# Editing an antibody Fv against a HicB family antitoxin

The target was a type II toxin-antitoxin system HicB family antitoxin from Alphaproteobacteria.

Target sequence: MIKYRVKLEPDDNDTVLVTAPDFPGVITFGDTREEALHHAVGAFREMIAAKIHNKEPIPAPSKIKKGEPFIVLPLQTEMKVRLYQSMMDKGVRKAELARRMKLHRQEVERILDFHQSTSLNKIESAFAALGQSLQIEVTETV

Starting Fv, numbered sequentially along each chain: VH: QVQLVQSGAEVKKPGASVKVSCKASGYKLTDDFMHWVRQAPGQGLEWMGEIYTPSGKTNYNEKFKSRVTMTRDTSTSTVYMELSSLRSEDTAVYYCAREDDDKGLDLWGQGTTVTVSS VL: DIQMTQSPSSLSASVGDRVTITCRASQGIDSFLAWYQQKPGKAPKLLIYSASSLQTGVPSRFSGSGSGTDFTFTISSLQPEDIATYYCQQFYSLPFTFGQGTKLEIK

Folding the sequences together gives this model.
Amino acid sequence: MIKYRVKLEPDDNDTVLVTAPDFPGVITFGDTREEALHHAVGAFREMIAAKIHNKEPIPAPSKIKKGEPFIVLPLQTEMKVRLYQSMMDKGVRKAELARRMKLHRQEVERILDFHQSTSLNKIESAFAALGQSLQIEVTETV
Amino acid sequence: QVQLVQSGAEVKKPGASVKVSCKASGYKLTDDFMHWVRQAPGQGLEWMGEIYTPSGKTNYNEKFKSRVTMTRDTSTSTVYMELSSLRSEDTAVYYCAREDDDKGLDLWGQGTTVTVSS
Amino acid sequence: DIQMTQSPSSLSASVGDRVTITCRASQGIDSFLAWYQQKPGKAPKLLIYSASSLQTGVPSRFSGSGSGTDFTFTISSLQPEDIATYYCQQFYSLPFTFGQGTKLEIK
């Protein structure tokens, strides 16, 4: 699970401003606390996609203090981030992954696209092709 | 401006080693593979190997594997290629080149001429 | 190793001609193929990636096609500045081999 702490502050227009101490450039707002946090998830995902596109490091989240607000990356977003990082750590190109998975290039491009939904079976197969397995932990919310 | 700047020309004797540098200017080495390609006078392009700059993991052409070492220094945005036990047939222009996301080599250094003469 | 064989090794053509160069892989490489232009005394320049995609800033007279083992590079209307040697390269499997090159001259 990837969590980023956030700061929620009142805005002059009775809106809620969200900033991310660990991820400069993530800034959004909403009409309520709940709406602002929802928009923040989207803002994080877009900023992560931009970091990867620009070949920049993704800022690591810091520890979340008791009572501190945070967002949780959607599970598929987290899995694609971890898959991409594992490919890079192992020096495995898209062509090599495609060959190991017996897929065409376009299929691998879709697996790694943050704007595409990918089945859990396919994501598991991608990690298996890298010699890795996924384990799932279910935790209480908030 | 984004460019790769290589070290200057080298003249070496047989049996010596050469180490060529390639510095990224206008951007930092990030999620890239950096390749080394050589070209003997009047000949075609020959792929020597690559390094994945974040991890330092290398893949060498078997032809050079016993004599080539590729390294990187992320703090200076520089990659290096060292070729040992030089022979006259190693006389070539040596290029570094960046690969972007399996799209081929989209940015090339200016080349470094290495001359091996007895 | 995947061998890349270009044809022809050299050719001469007139300004305005359509020029075609072929590249054949010794085994299937999907679309993991790039085309480069190298002018005398210069580093190679990427023209086409993924077999058919035009690199940013490359004139539209250049194009590529093919998948699997047979690939074609085309200049639709040859210009004087296109004097160069052209190379294909596969990015499917290590080592990432080049074709032997095609030298293009203008009559």

All structures and binding effects described here were computed, not measured.

## Trial 1

VL D30→I/S50→E changed CDR-L1 and CDR-L2 of the starting design, whose placement was too uncertain to assign contacts. The pair was expected to hurt binding, and the start remained the running best. The variant had no reliable pose either, leaving the decline unexplained.

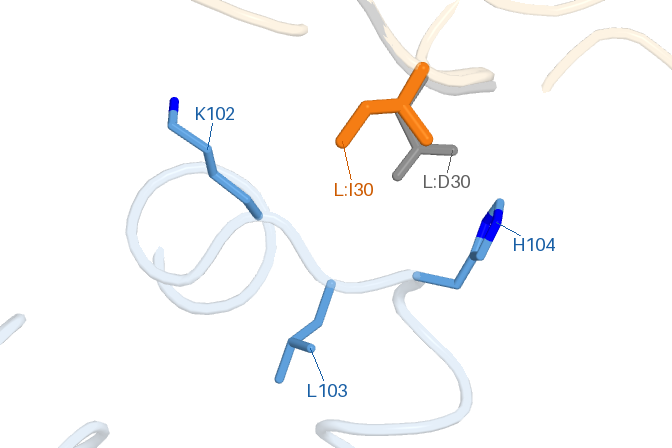
VL D30→I near target K102, L103 and H104, with the old binder laid onto the new pose, the old side chain gray, the new one orange and target residues blue. Each close-up shows one of several predicted models, with close polar atoms joined by dashes; the text goes by what most predictions agree on, which may be fewer bonds.

## Trial 2

VH D101→W replaced a CDR-H3 aspartate that had no dependable contacts. This design was far more likely to bind, by the model, and became the running best. The tryptophan packed against target Y84, M87, M88 and K94. Its large ring probably anchored the Fv on these largely nonpolar helical side chains, where a carboxylate would be costly to bury.

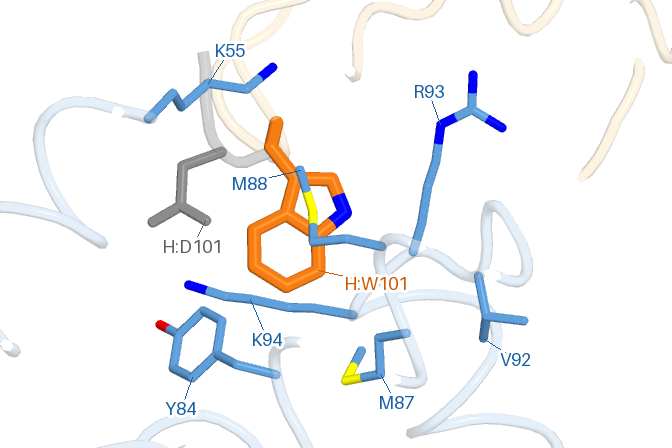
VH D101→W with target K55, Y84, M87, M88, V92, R93 and K94.

## Trial 3

VH E50→F and VL F96→Y altered two neighbors of target R93: the CDR-H2 glutamate formed a salt bridge with it, and the CDR-L3 phenylalanine packed against it. Predicted binding diminished sharply, and both edits were dropped.

VL Y96 still packed on the arginine, but VH F50 only grazed it. VH W101 lost target Y84, M87 and K94. The broken salt bridge was a plausible cause, despite a new one from VH D102 to target R93, though neither edit was tested alone.

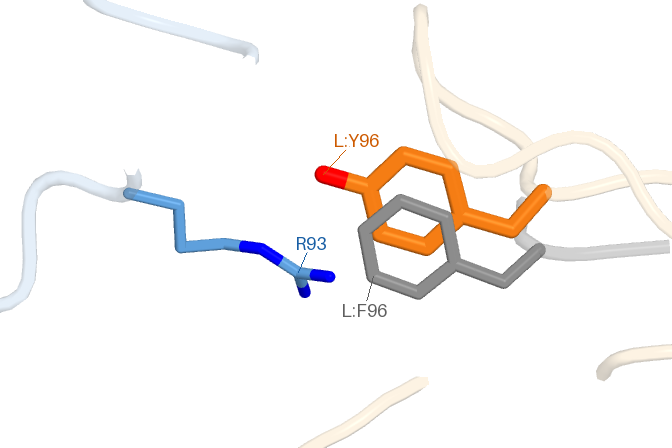
VL F96→Y beside target R93.

## Trial 4

VH E50→D shortened the acid paired with target R93. The edit was expected neither to help nor to hurt, so the glutamate stayed. Aspartate kept the salt bridge, suggesting that charge mattered more here than reach.

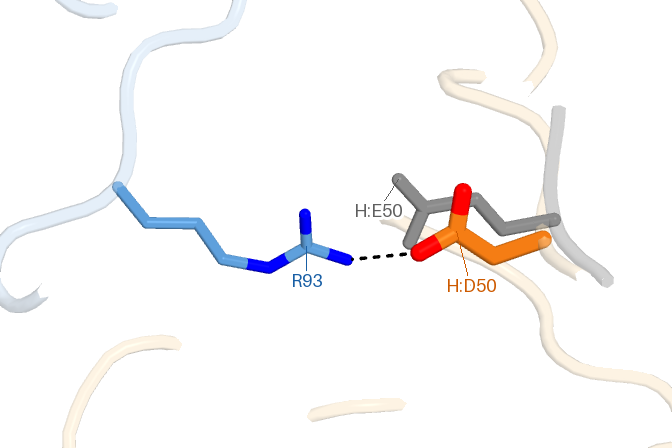
VH E50→D beside target R93.

## Trial 5

VH K103→E reversed the charge of a CDR-H3 residue that only brushed target H53. By the model, binding was about as likely as before, and the running best stood. The glutamate formed a salt bridge with target K94 but lay near target E109, so attraction and repulsion may have canceled.

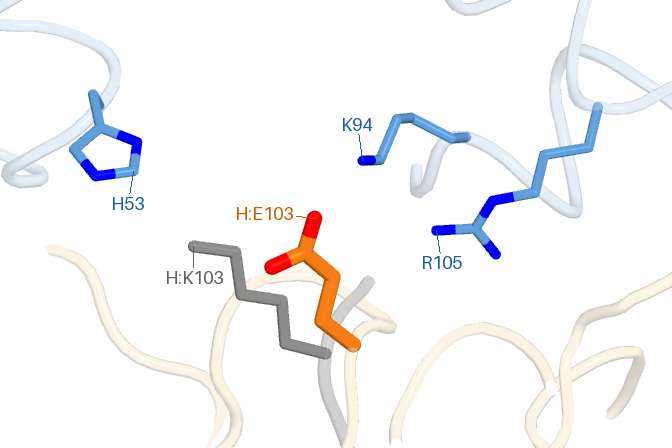
VH K103→E with target H53, K94 and R105.

## Trial 6

VH D31→F/K103→E combined that charge reversal with an edit in CDR-H1. The aspartate had rested on target M88, and the lysine had skimmed target H53. Together they were predicted to boost binding and were carried forward.

VH F31 packed against both target P57 and M88, while VH E103 formed salt bridges with target K94 and R105. Since the reversal alone had been neutral, the phenylalanine probably made the difference, its ring suiting proline and methionine better than an acid did.

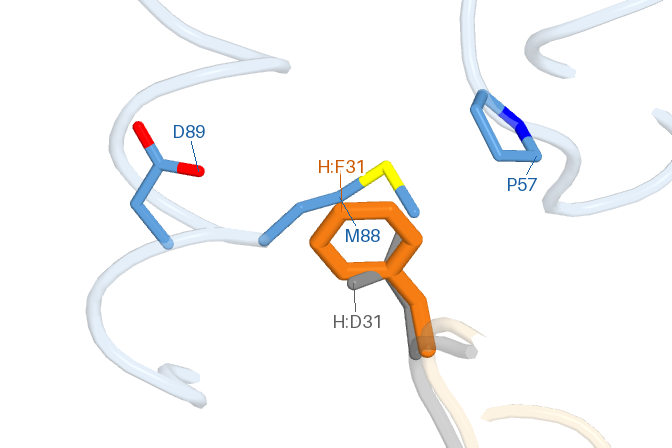
VH D31→F with target P57, M88 and D89.

## Trial 7

VH D100→L and VL D30→P/F32→L changed CDR-H3 and CDR-L1. VH D100 had a salt bridge to target K55, VL D30 hydrogen-bonded to the backbone of target R105, and VL F32 lay against target K94, A95 and R105. The variant was less likely to bind, by the model, and was set aside.

VH L100 and VL P30 made no lasting contacts, and VL L32 retained only target R105. The salt bridge from VH E103 to target K94 also disappeared. Losing polar partners in this basic region probably contributed, but no single edit could be blamed.

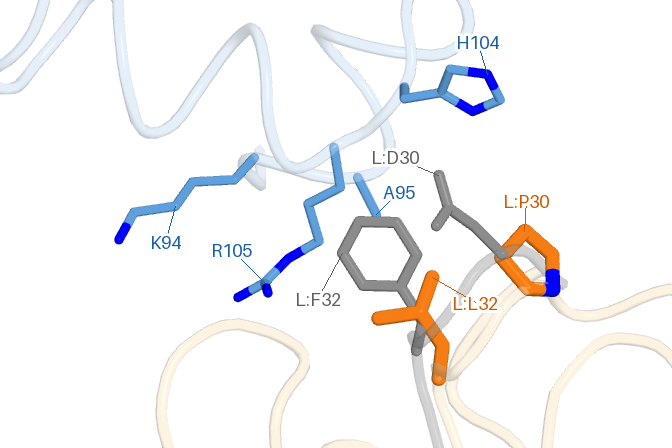
VL D30→P/F32→L with target K94, A95, H104 and R105.

## Trial 8

VL F32→D put an acid in place of the ring that touched target K94, A95 and R105. Predicted binding hardly moved, and the edit was not kept. A new salt bridge to target R105 apparently made up for the lost packing.

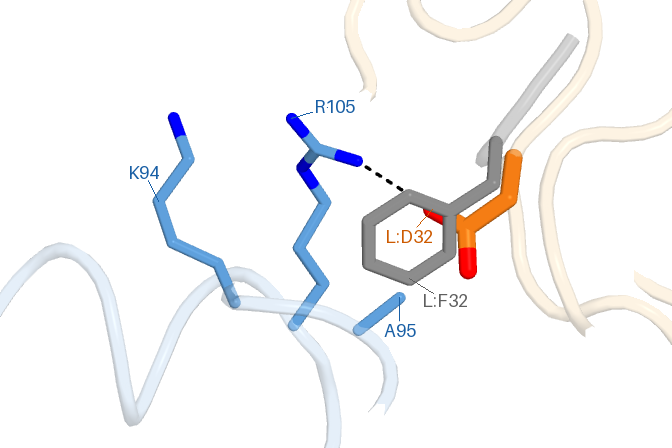
VL F32→D with target K94, A95 and R105.

## Trial 9

VL F32→Y added a hydroxyl to the same ring over target K94, A95 and R105. This was expected to make little difference, so phenylalanine remained. Tyrosine packed on target A95 and R105 without adding a hydrogen bond, and VH E103 lost its salt bridge to that arginine. The position seemed to tolerate quite different side chains.

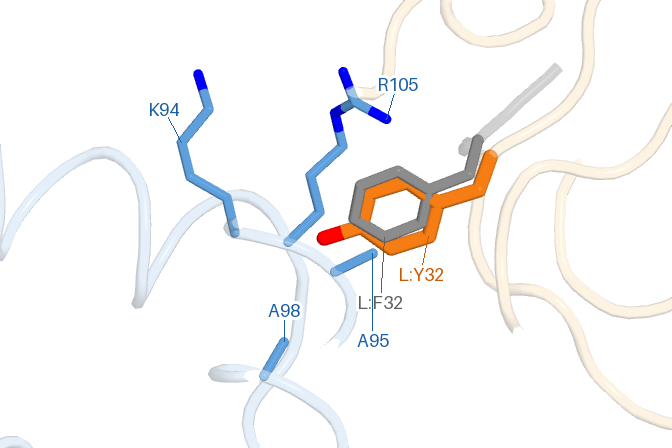
VL F32→Y with target K94, A95, A98 and R105.

## Trial 10

VH P54→R/S55→N replaced two CDR-H2 residues that had no consistent contact with the target. The pair was expected to help binding and joined the running best. VH R54 formed a salt bridge with target D89, while VH N55 only approached target D89 and K90. The new charge pair was the likeliest explanation, although the arginine was not isolated and removing proline could also have relaxed the loop.

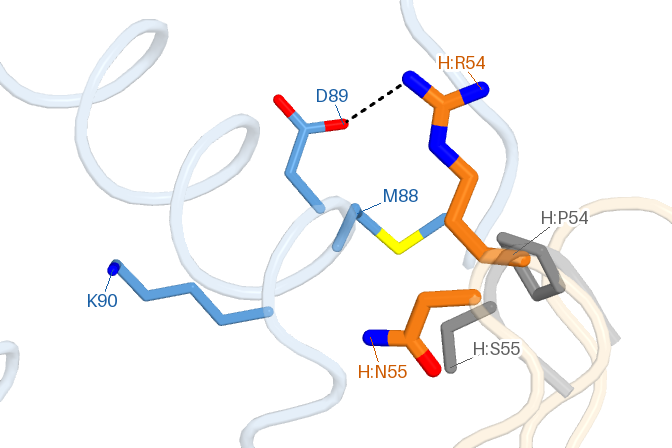
VH P54→R/S55→N with target M88, D89 and K90.

## Trial 11

VL S93→D changed a CDR-L3 serine that leaned on target R99. The design was no more or less likely to bind, by the model, and the serine was retained. Aspartate added a salt bridge to target R99 but sat close to target E96, whose like charge may have offset the gain.

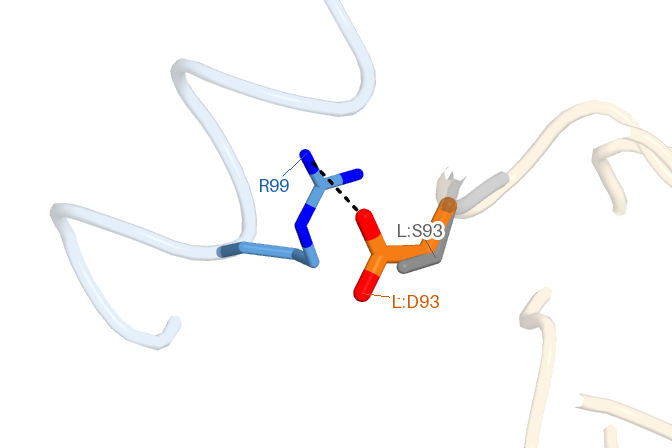
VL S93→D beside target R99.

## Trial 12

VH D32→N/D102→F was combined with VL S93→D. VH D32, in CDR-H1, had no stable contact, and VL S93 touched target R99. VH D102, in CDR-H3, packed on target R93 and K94 and hydrogen-bonded to the backbone of target K94 and A95. The combination was predicted to boost binding and became the running best.

VH F102 packed on target H53, VH N32 brushed target K55, and VL D93 again paired with target R99. VH T30 and F31 settled more fully against the target's K55–P57 loop, although target K55 lost its salt bridges to VH D100 and E103. Because the VL edit had been neutral alone, the gain probably involved one or both VH edits, perhaps through this added packing.

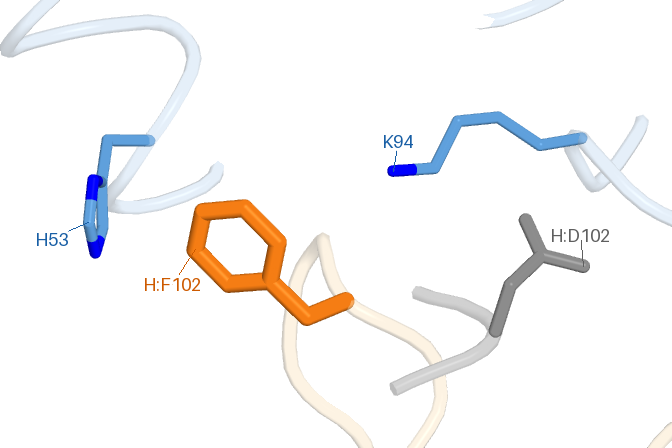
VH D102→F with target H53 and K94, the old binder laid onto the new pose.

## Trial 13

VH Y52→F was tried with VL F32→Y/D93→N. VH Y52, in CDR-H2, packed on target M88 and G91 and hydrogen-bonded to the methionine's backbone. VL F32 touched target K94, A95, A98 and R105, and VL D93 had its salt bridge to target R99. These edits were expected to hurt binding considerably and were discarded.

VH F52 kept the packing but lost the hydrogen bond. VL Y32 touched only target A95 and R105, and VL N93 hydrogen-bonded to target R99. CDR-H1 also loosened from the target's K55–P57 loop. Earlier changes at both VL positions had been neutral, which made the missing VH hydroxyl the main suspect, though an unproven one.

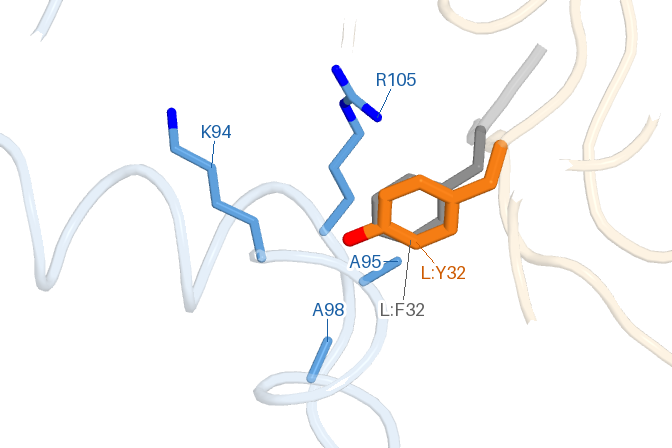
VL F32→Y with target K94, A95, A98 and R105.

## Trial 14

VH F31→D/E99→D restored the original CDR-H1 aspartate and shortened a CDR-H3 acid. The phenylalanine had covered target K55, E56, P57 and M88, with a backbone hydrogen bond to the lysine, and the glutamate had a salt bridge to target R93. The changes were predicted to diminish binding, so the running best was unchanged.

VH D99 preserved the salt bridge, but VH D31 touched only target M88, and VH W101 lost target I52 and H53. Removing the ring was the likelier cause, consistent with trial 6.

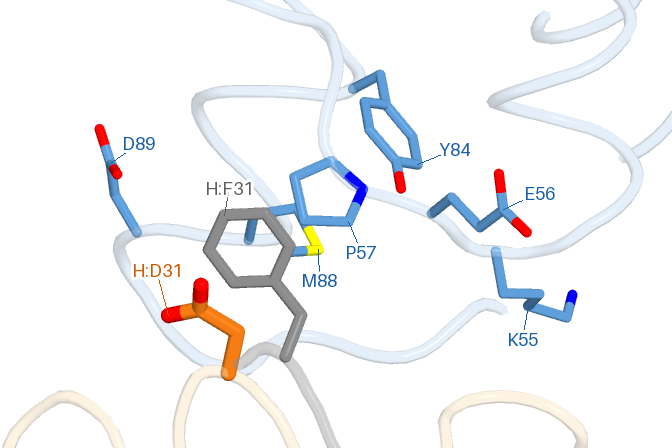
VH F31→D with target K55, E56, P57, Y84, M88 and D89.

## Trial 15

VH N32→R/E99→V replaced the asparagine that grazed target K55 and the glutamate paired with target R93. By the model, the result was much less likely to bind, and neither edit was kept.

VH V99 had no persistent contact, VH R32 barely reached target K55, and CDR-H1 lost much of its hold on that loop. The missing salt bridge and an extra positive charge near a lysine could both have contributed.

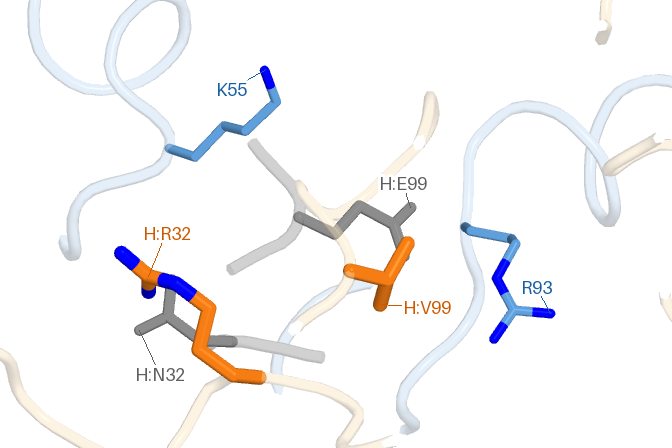
VH N32→R/E99→V with target K55 and R93.

## The overall best design

The design from trial 12 was the best overall, with a confidently modelled interface and far better predicted binding than the start. It carried VH D31→F/D32→N/P54→R/S55→N/D101→W/D102→F/K103→E and VL S93→D.

Final sequence: VH: QVQLVQSGAEVKKPGASVKVSCKASGYKLTFNFMHWVRQAPGQGLEWMGEIYTRNGKTNYNEKFKSRVTMTRDTSTSTVYMELSSLRSEDTAVYYCAREDWFEGLDLWGQGTTVTVSS VL: DIQMTQSPSSLSASVGDRVTITCRASQGIDSFLAWYQQKPGKAPKLLIYSASSLQTGVPSRFSGSGSGTDFTFTISSLQPEDIATYYCQQFYDLPFTFGQGTKLEIK

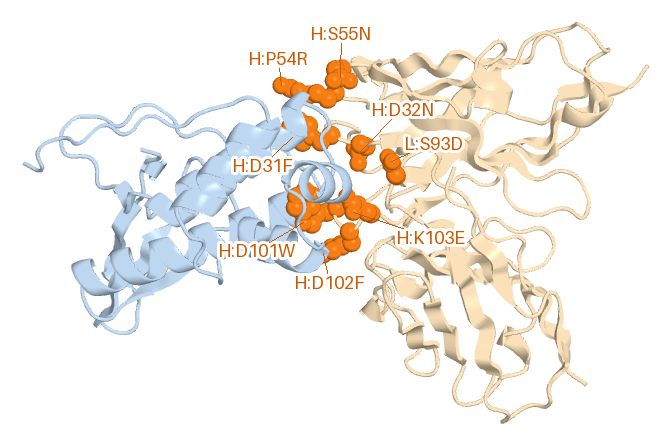
The final complex, with the target pale blue, the binder pale orange and side chains that differ from the start as orange spheres.

## What this target wants from a binder

The predictions favored aromatic side chains on the patch around target M88. VH W101 gave the clearest gain and ended up against target I52, H53, K55, Y84, M88, K94 and L112. VH F31 spanned target M88 and the K55–P57 loop, and VH Y52 added packing and a hydrogen bond to the target backbone. VH F102 on target H53 belonged to a favorable combination.

They also favored matching charges: acids at VH 50 and 99 for target R93, and probably arginine at VH 54 for target D89. VL D30 and F32 met target R105, with position 32 also accepting aspartate or tyrosine. Extra salt bridges from VH 103 or VL 93, each beside a target glutamate, brought no predicted gain alone.

The models argued against aspartate at VH 31 or 101. On evidence from combined edits only, they also disfavored nonpolar replacements for the acids around target R93 and removal of the VH Y52 hydroxyl.